The target is a phasin domain-containing protein from Paracoccaceae, and the sequence used here may be just one domain of it. The binding site lies along its helices.

Target sequence: MGTMKKDLIGGLPMPGLDMAMFLRPQVRMAEALLKQNVEVLDFLKVRFERDRALMGELAKAADPQEAMAIWSGFWQGALGDYASETNKLAAAVTEIAEQAVRTATEEGAALTKVMTPVTKAD

The site mixes aromatic residues (F43, W71, F74, W75, Y82) and aliphatic ones (including V40, M55, L58, M68, L79, L89) with polar and charged groups such as R47, D51, E85 and T86.

The starting design is an 87-residue minibinder: SLSSLEELARRSLDSMAILTEAFFRAVVESSPDPEEAREWIRSLRRFVRDLEKAVEGSDQPFAEAVREGARSLEELVDELEERYRDD

Predicted complex (target, then binder):
Amino acid sequence: MGTMKKDLIGGLPMPGLDMAMFLRPQVRMAEALLKQNVEVLDFLKVRFERDRALMGELAKAADPQEAMAIWSGFWQGALGDYASETNKLAAAVTEIAEQAVRTATEEGAALTKVMTPVTKAD
Amino acid sequence: SLSSLEELARRSLDSMAILTEAFFRAVVESSPDPEEAREWIRSLRRFVRDLEKAVEGSDQPFAEAVREGARSLEELVDELEERYRDD
Repeated sequence: MGTMKKDLIGGLPMPGLDMAMFLRPQVRMAEALLKQNVEVLDFLKVRFERDRALMGELAKAADPQEAMAIWSGFWQGALGDYASETNKLAAAVTEIAEQAVRTATEEGAALTKVMTPVTKAD
Repeated sequence: SLSSLEELARRSLDSMAILTEAFFRAVVESSPDPEEAREWIRSLRRFVRDLEKAVEGSDQPFAEAVREGARSLEELVDELEERYRDD
């Protein structure tokens, strides 16, 4: 079992804060985008479960009036859910883009400090 | 991603429109009496109008799928209204 590396073997690498200080902001942005993909998949799973449940409700409808109420409620709920999730995802993508701009501005400022301070150090 | 949500939403809405059309056609055609069938057809017409209003003015991709489904349902309503005309 020789020397144990401080890589990803057996779990998390370093505490998240230390990793964030050494990782490029682009990796953090990619994580945020992947988190949004997970959110979308979770949402769609719930939607498909509701679609399947609709079939069970319709099979139990006693008359056409009950079936119509089931369809109307289902469509209205579905439209609301898709609209809300679409707006939520668009807002999340906008926030990620704004973070990217802030990151690029900070990297430019940091580069300027490196290029400038040598003549004034000590 | 937004693009993945839009495509999967479209597929789900397309499937729902197909099932809606099949279900309401079966319900109307199995109605035991023509006046009950006509009452169903009027309710379906109102449902189609409500669906169109819910997405009116929206430029989101899921709204386009809903409008396509509403057009298909409206074609069904037109067909059934003609078949069950009461004059």

Every structure and binding effect described here is a computational prediction, not a measurement. The starting design has no reliably predicted position on the target.

The first trial makes M16E and S58N, and the predicted complex appears more stable than with the starting design. A defined pose emerges. The binder's E16, on helix 1, forms a salt bridge with the target's R47, hydrogen-bonds to Y82 and lies against F74, W75 and the like-charged D51. Binder loop residue N58 makes no lasting contact, so the glutamate is the likelier cause. Both edits are kept.

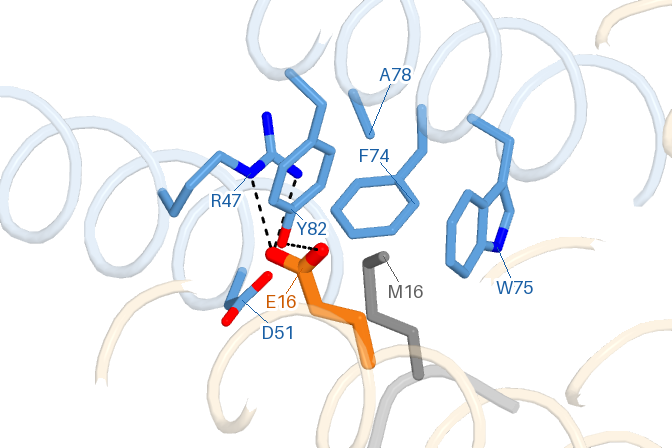
M16E beside target R47, D51, W75 and Y82, with the old side chain gray, the new one orange and target residues blue. In every panel, a dashed line is a polar contact in that particular model; the description keeps to bonds found in a majority of the models.

Next come E16Q and L19K, and this variant ranks far below the best design so far for predicted binding. No reliable pose remains. Glutamine cannot form the salt bridge to the target's R47, and lysine puts a charge where the binder's L19 lay against the target's M55. Either could be responsible.

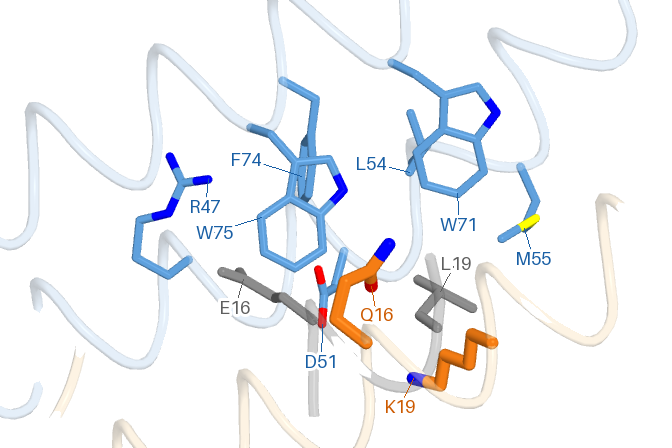
E16Q and L19K near target R47, D51 and M55.

With S1Q and E16F, the modelled association deteriorates sharply. Again the binder has no clear placement. Its S1 only grazed the target's N37, so suspicion falls on position 16, where phenylalanine offers neither a charge for R47 nor a hydrogen bond for Y82.

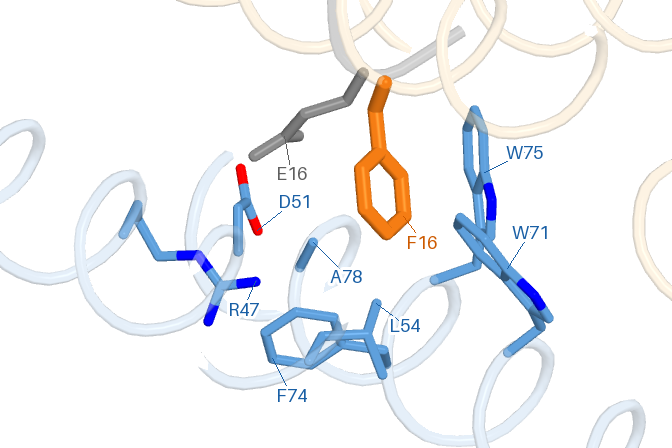
E16F among target R47, D51, F74 and W75.

The predicted effect of L5F with F62Y is favorable. On helix 1, the binder's L5 touched the target's N37 and V40, whereas the larger F5 reaches V40, F43, E85, T86 and L89. On helix 3, Y62 keeps the contacts with target Y82 and A83 and adds T86. Broader packing plausibly explains the gain, and both edits carry forward.

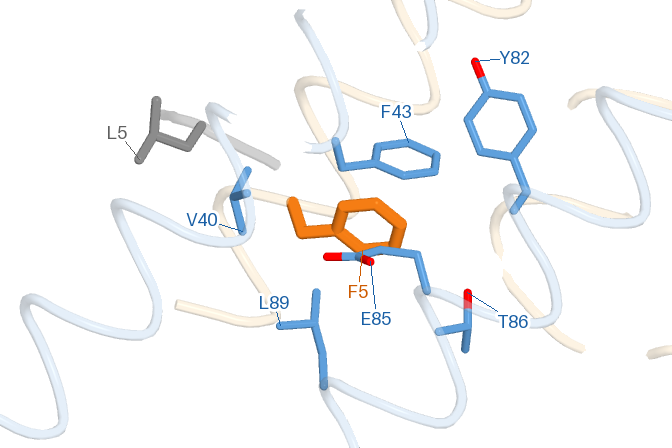
L5F near target V40, F43 and L89, with the old binder laid onto the new pose.

The L13E and F23E variant shows far poorer predicted binding and no dependable pose. The binder's L13 sat against the target's W75 and Y82, and its F23 against L58 and W71. Burying carboxylates on these largely nonpolar surfaces is probably costly, though the trial cannot separate the two.

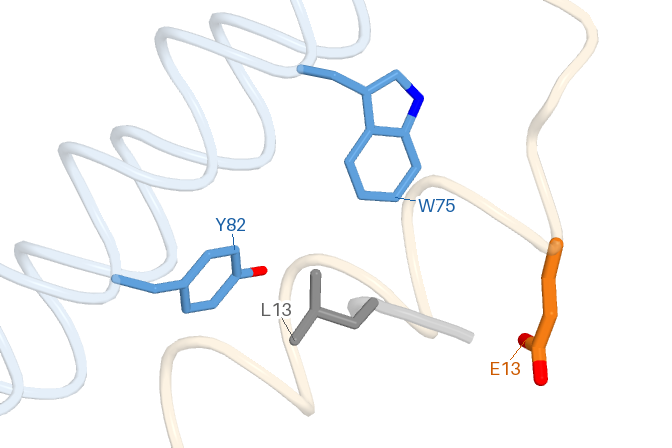
L13E beside target W75 and Y82, with the variant laid onto the earlier design's pose.

Carrying E36Q and F47E, both on helix 2, the modelled complex appears about as stable as the best design so far. Binder residue 36 gives up a marginal contact with the target's P64. Residue 47 leaves W75 and only skims M68, W71 and S72. This position may tolerate charge because it can stay largely clear of the target, and new contacts from binder F23 and W40 may compensate. Neither edit is kept.

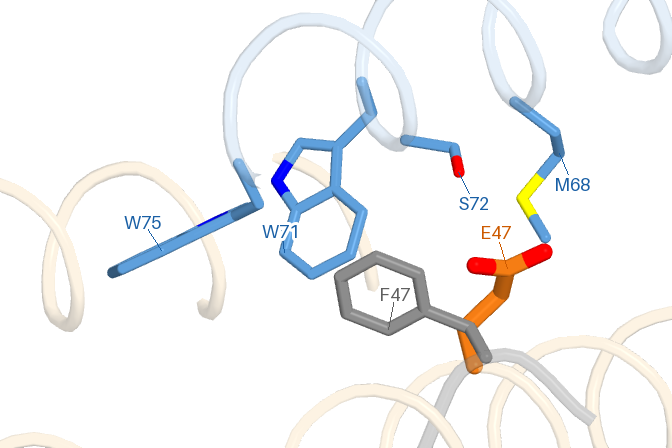
F47E near target M68, W71, S72 and W75.

L13I, tested alone, ranks higher for predicted binding. Isoleucine touches the same target residues as leucine, W75 and Y82, while the binder's F23 gains A67 and its F47 gains W71. The branch nearer the backbone may seat the binder a little differently, though the local contacts do not explain the gain. I13 stays.

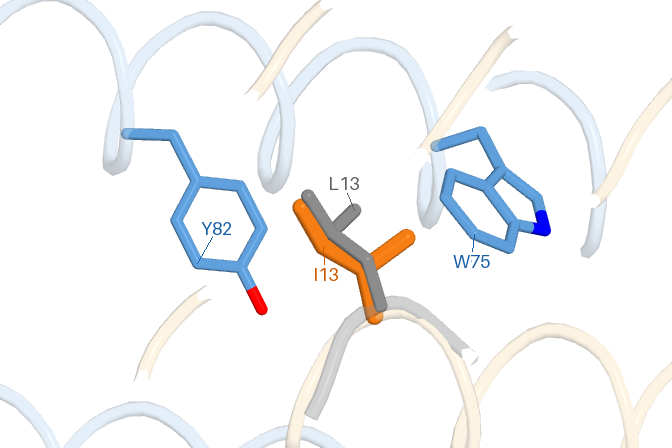
L13I beside target W75 and Y82.

With F5L and S12A, the predicted association weakens. The binder's L5 reaches only the target's Q36 and V40, giving up F43, E85, T86 and L89. Alanine at binder position 12 lacks the hydroxyl that hydrogen-bonded to the target's Y82. Both losses could contribute.

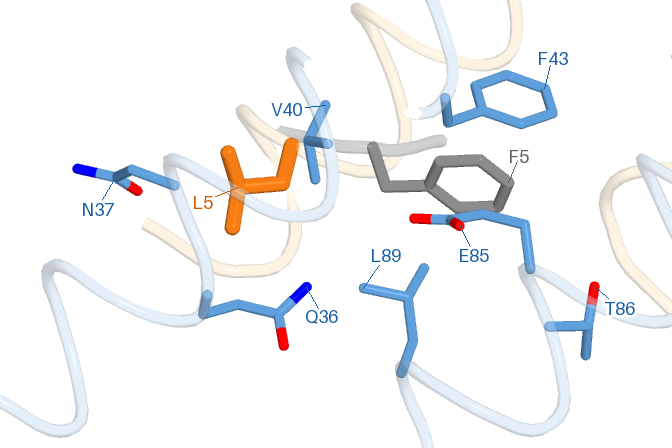
F5L near target Q36, V40, F43 and L89.

Together, I13V and F23I have a strongly unfavorable predicted effect. The binder's V13 still meets the target's W75 and Y82, but with one less carbon. Its I23 keeps W71 and trades L58 and A67 for M55. Both replacements are hydrophobic, which suggests that size and shape matter at one or both positions.

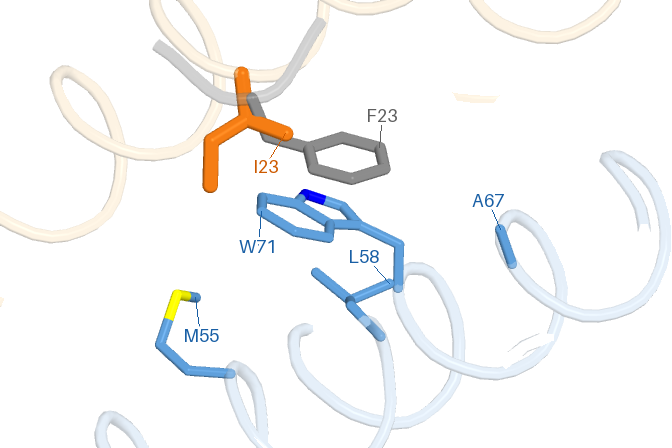
F23I among target M55, L58, A67 and W71.

The S12R and E16V variant shows poorer predicted binding. The binder's R12 gains a salt bridge to the target's D51 and a contact with F48, but loses serine's hydrogen bond to Y82. V16 still lies against F74 and W75, without glutamate's links to R47 and Y82. The new ion pair apparently does not repay those losses.

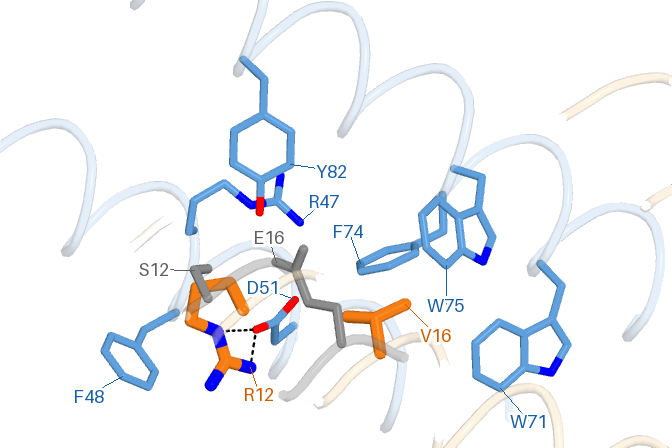
S12R and E16V near target R47, F48, D51 and Y82.

Carrying L19M and F47I, the predicted complex appears more stable than the best design so far. Binder residue 19 moves from the target's M55 to D51, and residue 47 keeps W71 while releasing M68 and W75. Flexible methionine or compact isoleucine may fit more comfortably, but the contacts offer no clear explanation. Both edits are adopted.

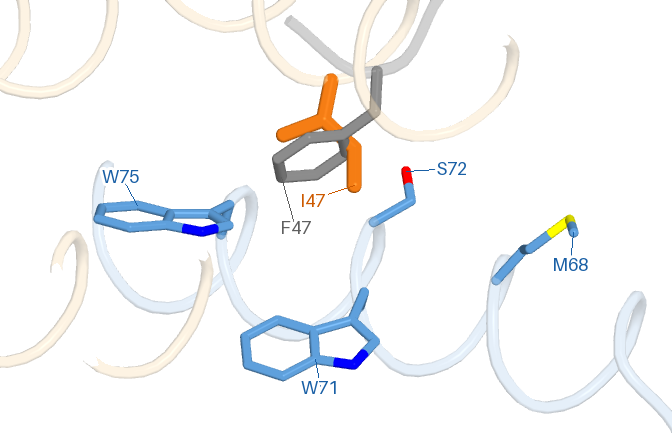
F47I near target M68, W71 and W75.

Against that new design, I47S ranks lower for predicted binding. Serine still touches the target's W71, but the binder's F23 loses that ring and its T20 loses a hydrogen bond to W75. Isoleucine may help hold these neighbors in place. Since glutamate was tolerated here in an earlier background, polarity alone is an unlikely explanation.

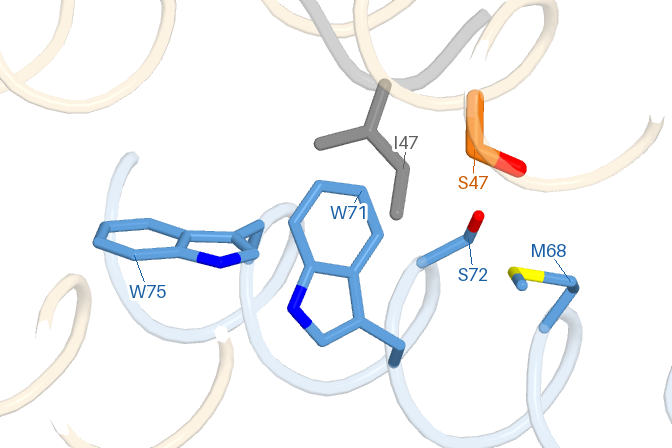
I47S near target M68, W71 and W75.

With Y62W and V66Q on helix 3, the modelled association deteriorates markedly. The binder's W62 retains the target's Y82 and A83 and hydrogen-bonds to T86, while Q66 keeps L79 and adds W75. These contacts do not account for the drop. The indole's bulk, or a polar amide against nonpolar side chains, could be at fault.

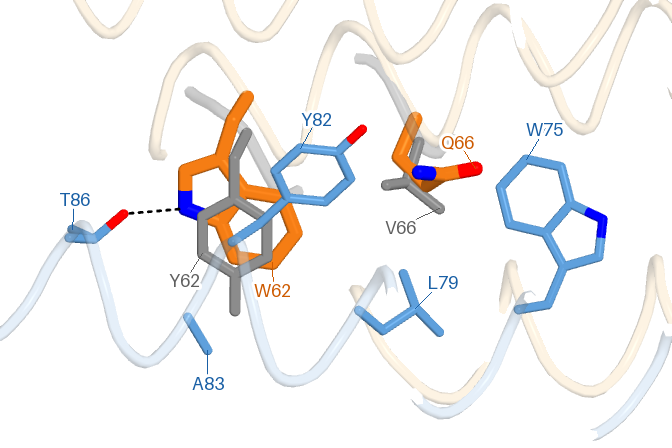
Y62W and V66Q near target W75, L79, Y82 and T86.

The predicted effect of V27I with W40L is roughly neutral. The binder's I27 reaches the target's P64 and M68, where valine made no regular contact. On helix 2, L40 keeps those same two residues but loses A67. Gain and loss may cancel, or both may be small. Neither edit is retained.

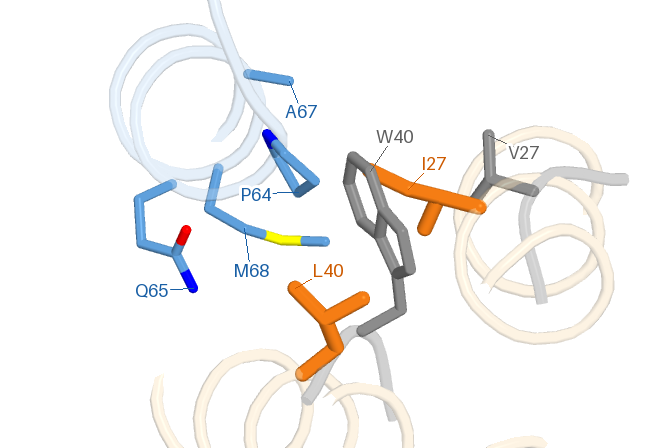
V27I and W40L near target P64, A67 and M68.

The L2M and Y62K variant shows much poorer predicted binding. Binder residue 2 loses contacts that were already faint. K62 forms a salt bridge with the target's E85 but abandons Y82, A83 and T86. The pose shifts, and the binder's F5 loses F43, E85 and T86. The tyrosine ring probably helped seat this end of the interface.

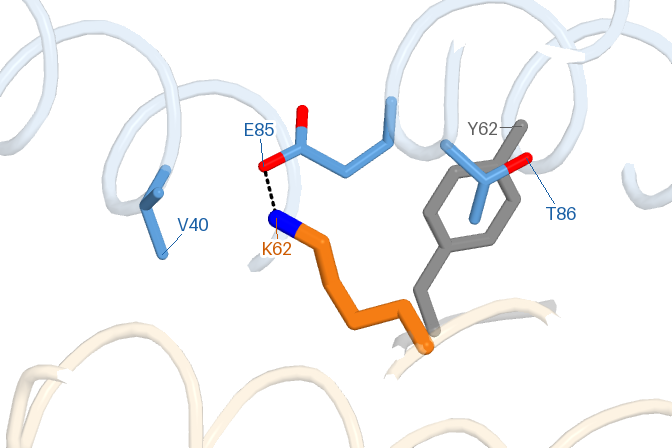
Y62K near target E85 and T86, with the old binder laid onto the new pose.

Carrying I13L and Q60N, the predicted complex appears far less stable than the best design so far. No trustworthy pose survives. The binder's I13 rested on the target's Y82, while Q60, in a loop, only brushed T86. The direction agrees with the earlier preference for isoleucine, but leucine supported a pose before, so Q60N or the intervening edits may share the blame.

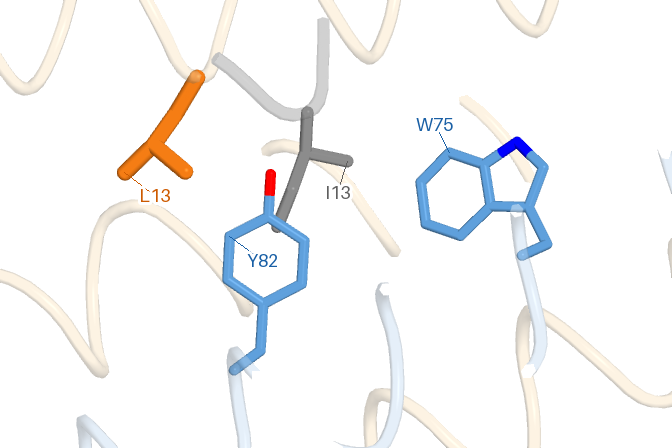
I13L beside target W75 and Y82.

S4L with W40L ranks about level with the best design so far for predicted binding. The binder's L4 adds contacts with the target's N37 and V40, and L40 again holds P64 and M68 without A67. Two level results with W40L suggest that tryptophan is not essential here. The design stays as it was.

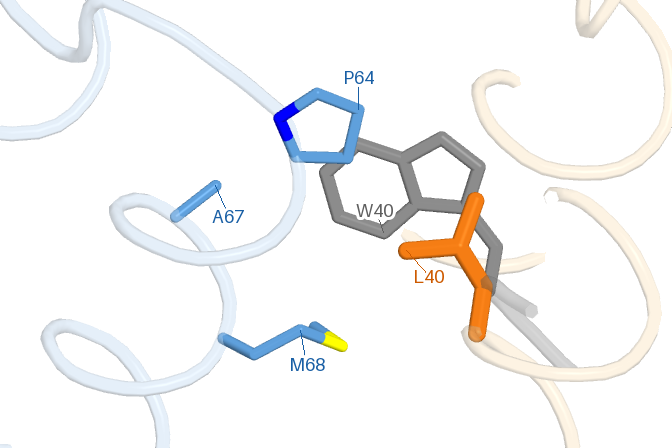
W40L near target P64, A67 and M68.

With E16S and Y62I, the predicted association weakens greatly. The binder's S16 still touches the target's F74 and W75 but loses the R47 salt bridge and the Y82 hydrogen bond. I62 only grazes Y82 and T86. Two likely anchors are weakened at once, so their shares are unknown.

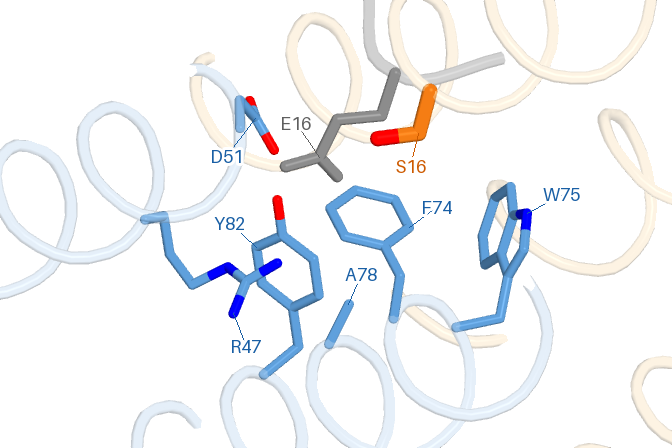
E16S near target R47, F74, W75 and Y82.

F5S on its own has an unfavorable predicted effect. Of the ring's partners on the target, serine keeps only V40. The binder's A9 also loses its contact with the target's Y82, and S12 its hydrogen bond. This isolates the value of phenylalanine, which seems both to fill its own patch and to steady helix 1.

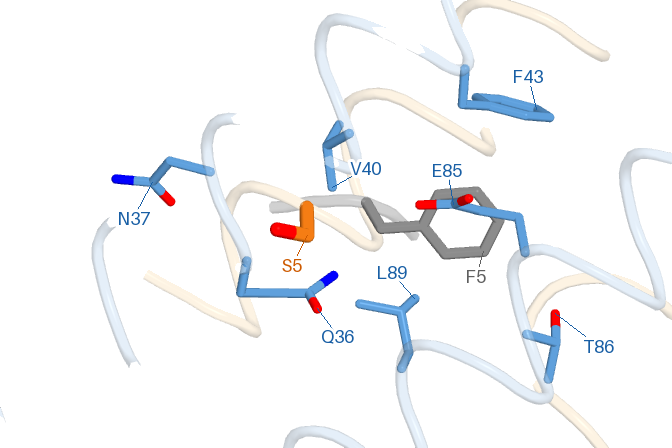
F5S near target V40, F43, T86 and L89.

The best design overall carries L5F, L13I, M16E, L19M, F47I, S58N and F62Y. It has a confidently modelled interface and ranks far above the start for predicted binding.

Final sequence: SLSSFEELARRSIDSEAIMTEAFFRAVVESSPDPEEAREWIRSLRRIVRDLEKAVEGNDQPYAEAVREGARSLEELVDELEERYRDD

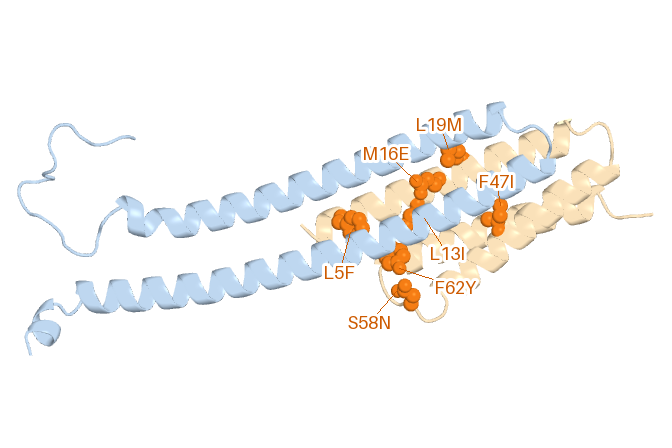
The final complex, with the target pale blue, the binder pale orange and side chains that differ from the start as orange spheres.

For this target, the predictions favor a binder whose helix 1 carries most of the interface. That means a large hydrophobic ring at position 5 against the target's V40, F43 and L89, isoleucine at 13 against Y82, and glutamate at 16 to reach R47 and Y82. The favored design also has hydrogen bonds from S12 to the target's Y82 and from T20 to W75, with M19 against D51 and F23 against L58 and W71. The other helices support this with isoleucine at 47 on W71, nonpolar L51 and V66 on L79, and tyrosine at 62 across Y82, A83 and T86. Binder positions 4, 27 and 40 look more forgiving.

The predictions argue against shrinking binder residue 5 or putting serine at 47. They also disfavor replacing E16 or Y62, and charging or shrinking residues 13 and 23, although that evidence comes from paired edits. Above all, they do not reward a new salt bridge that comes at the expense of the packing and hydrogen bonds around the target's Y82.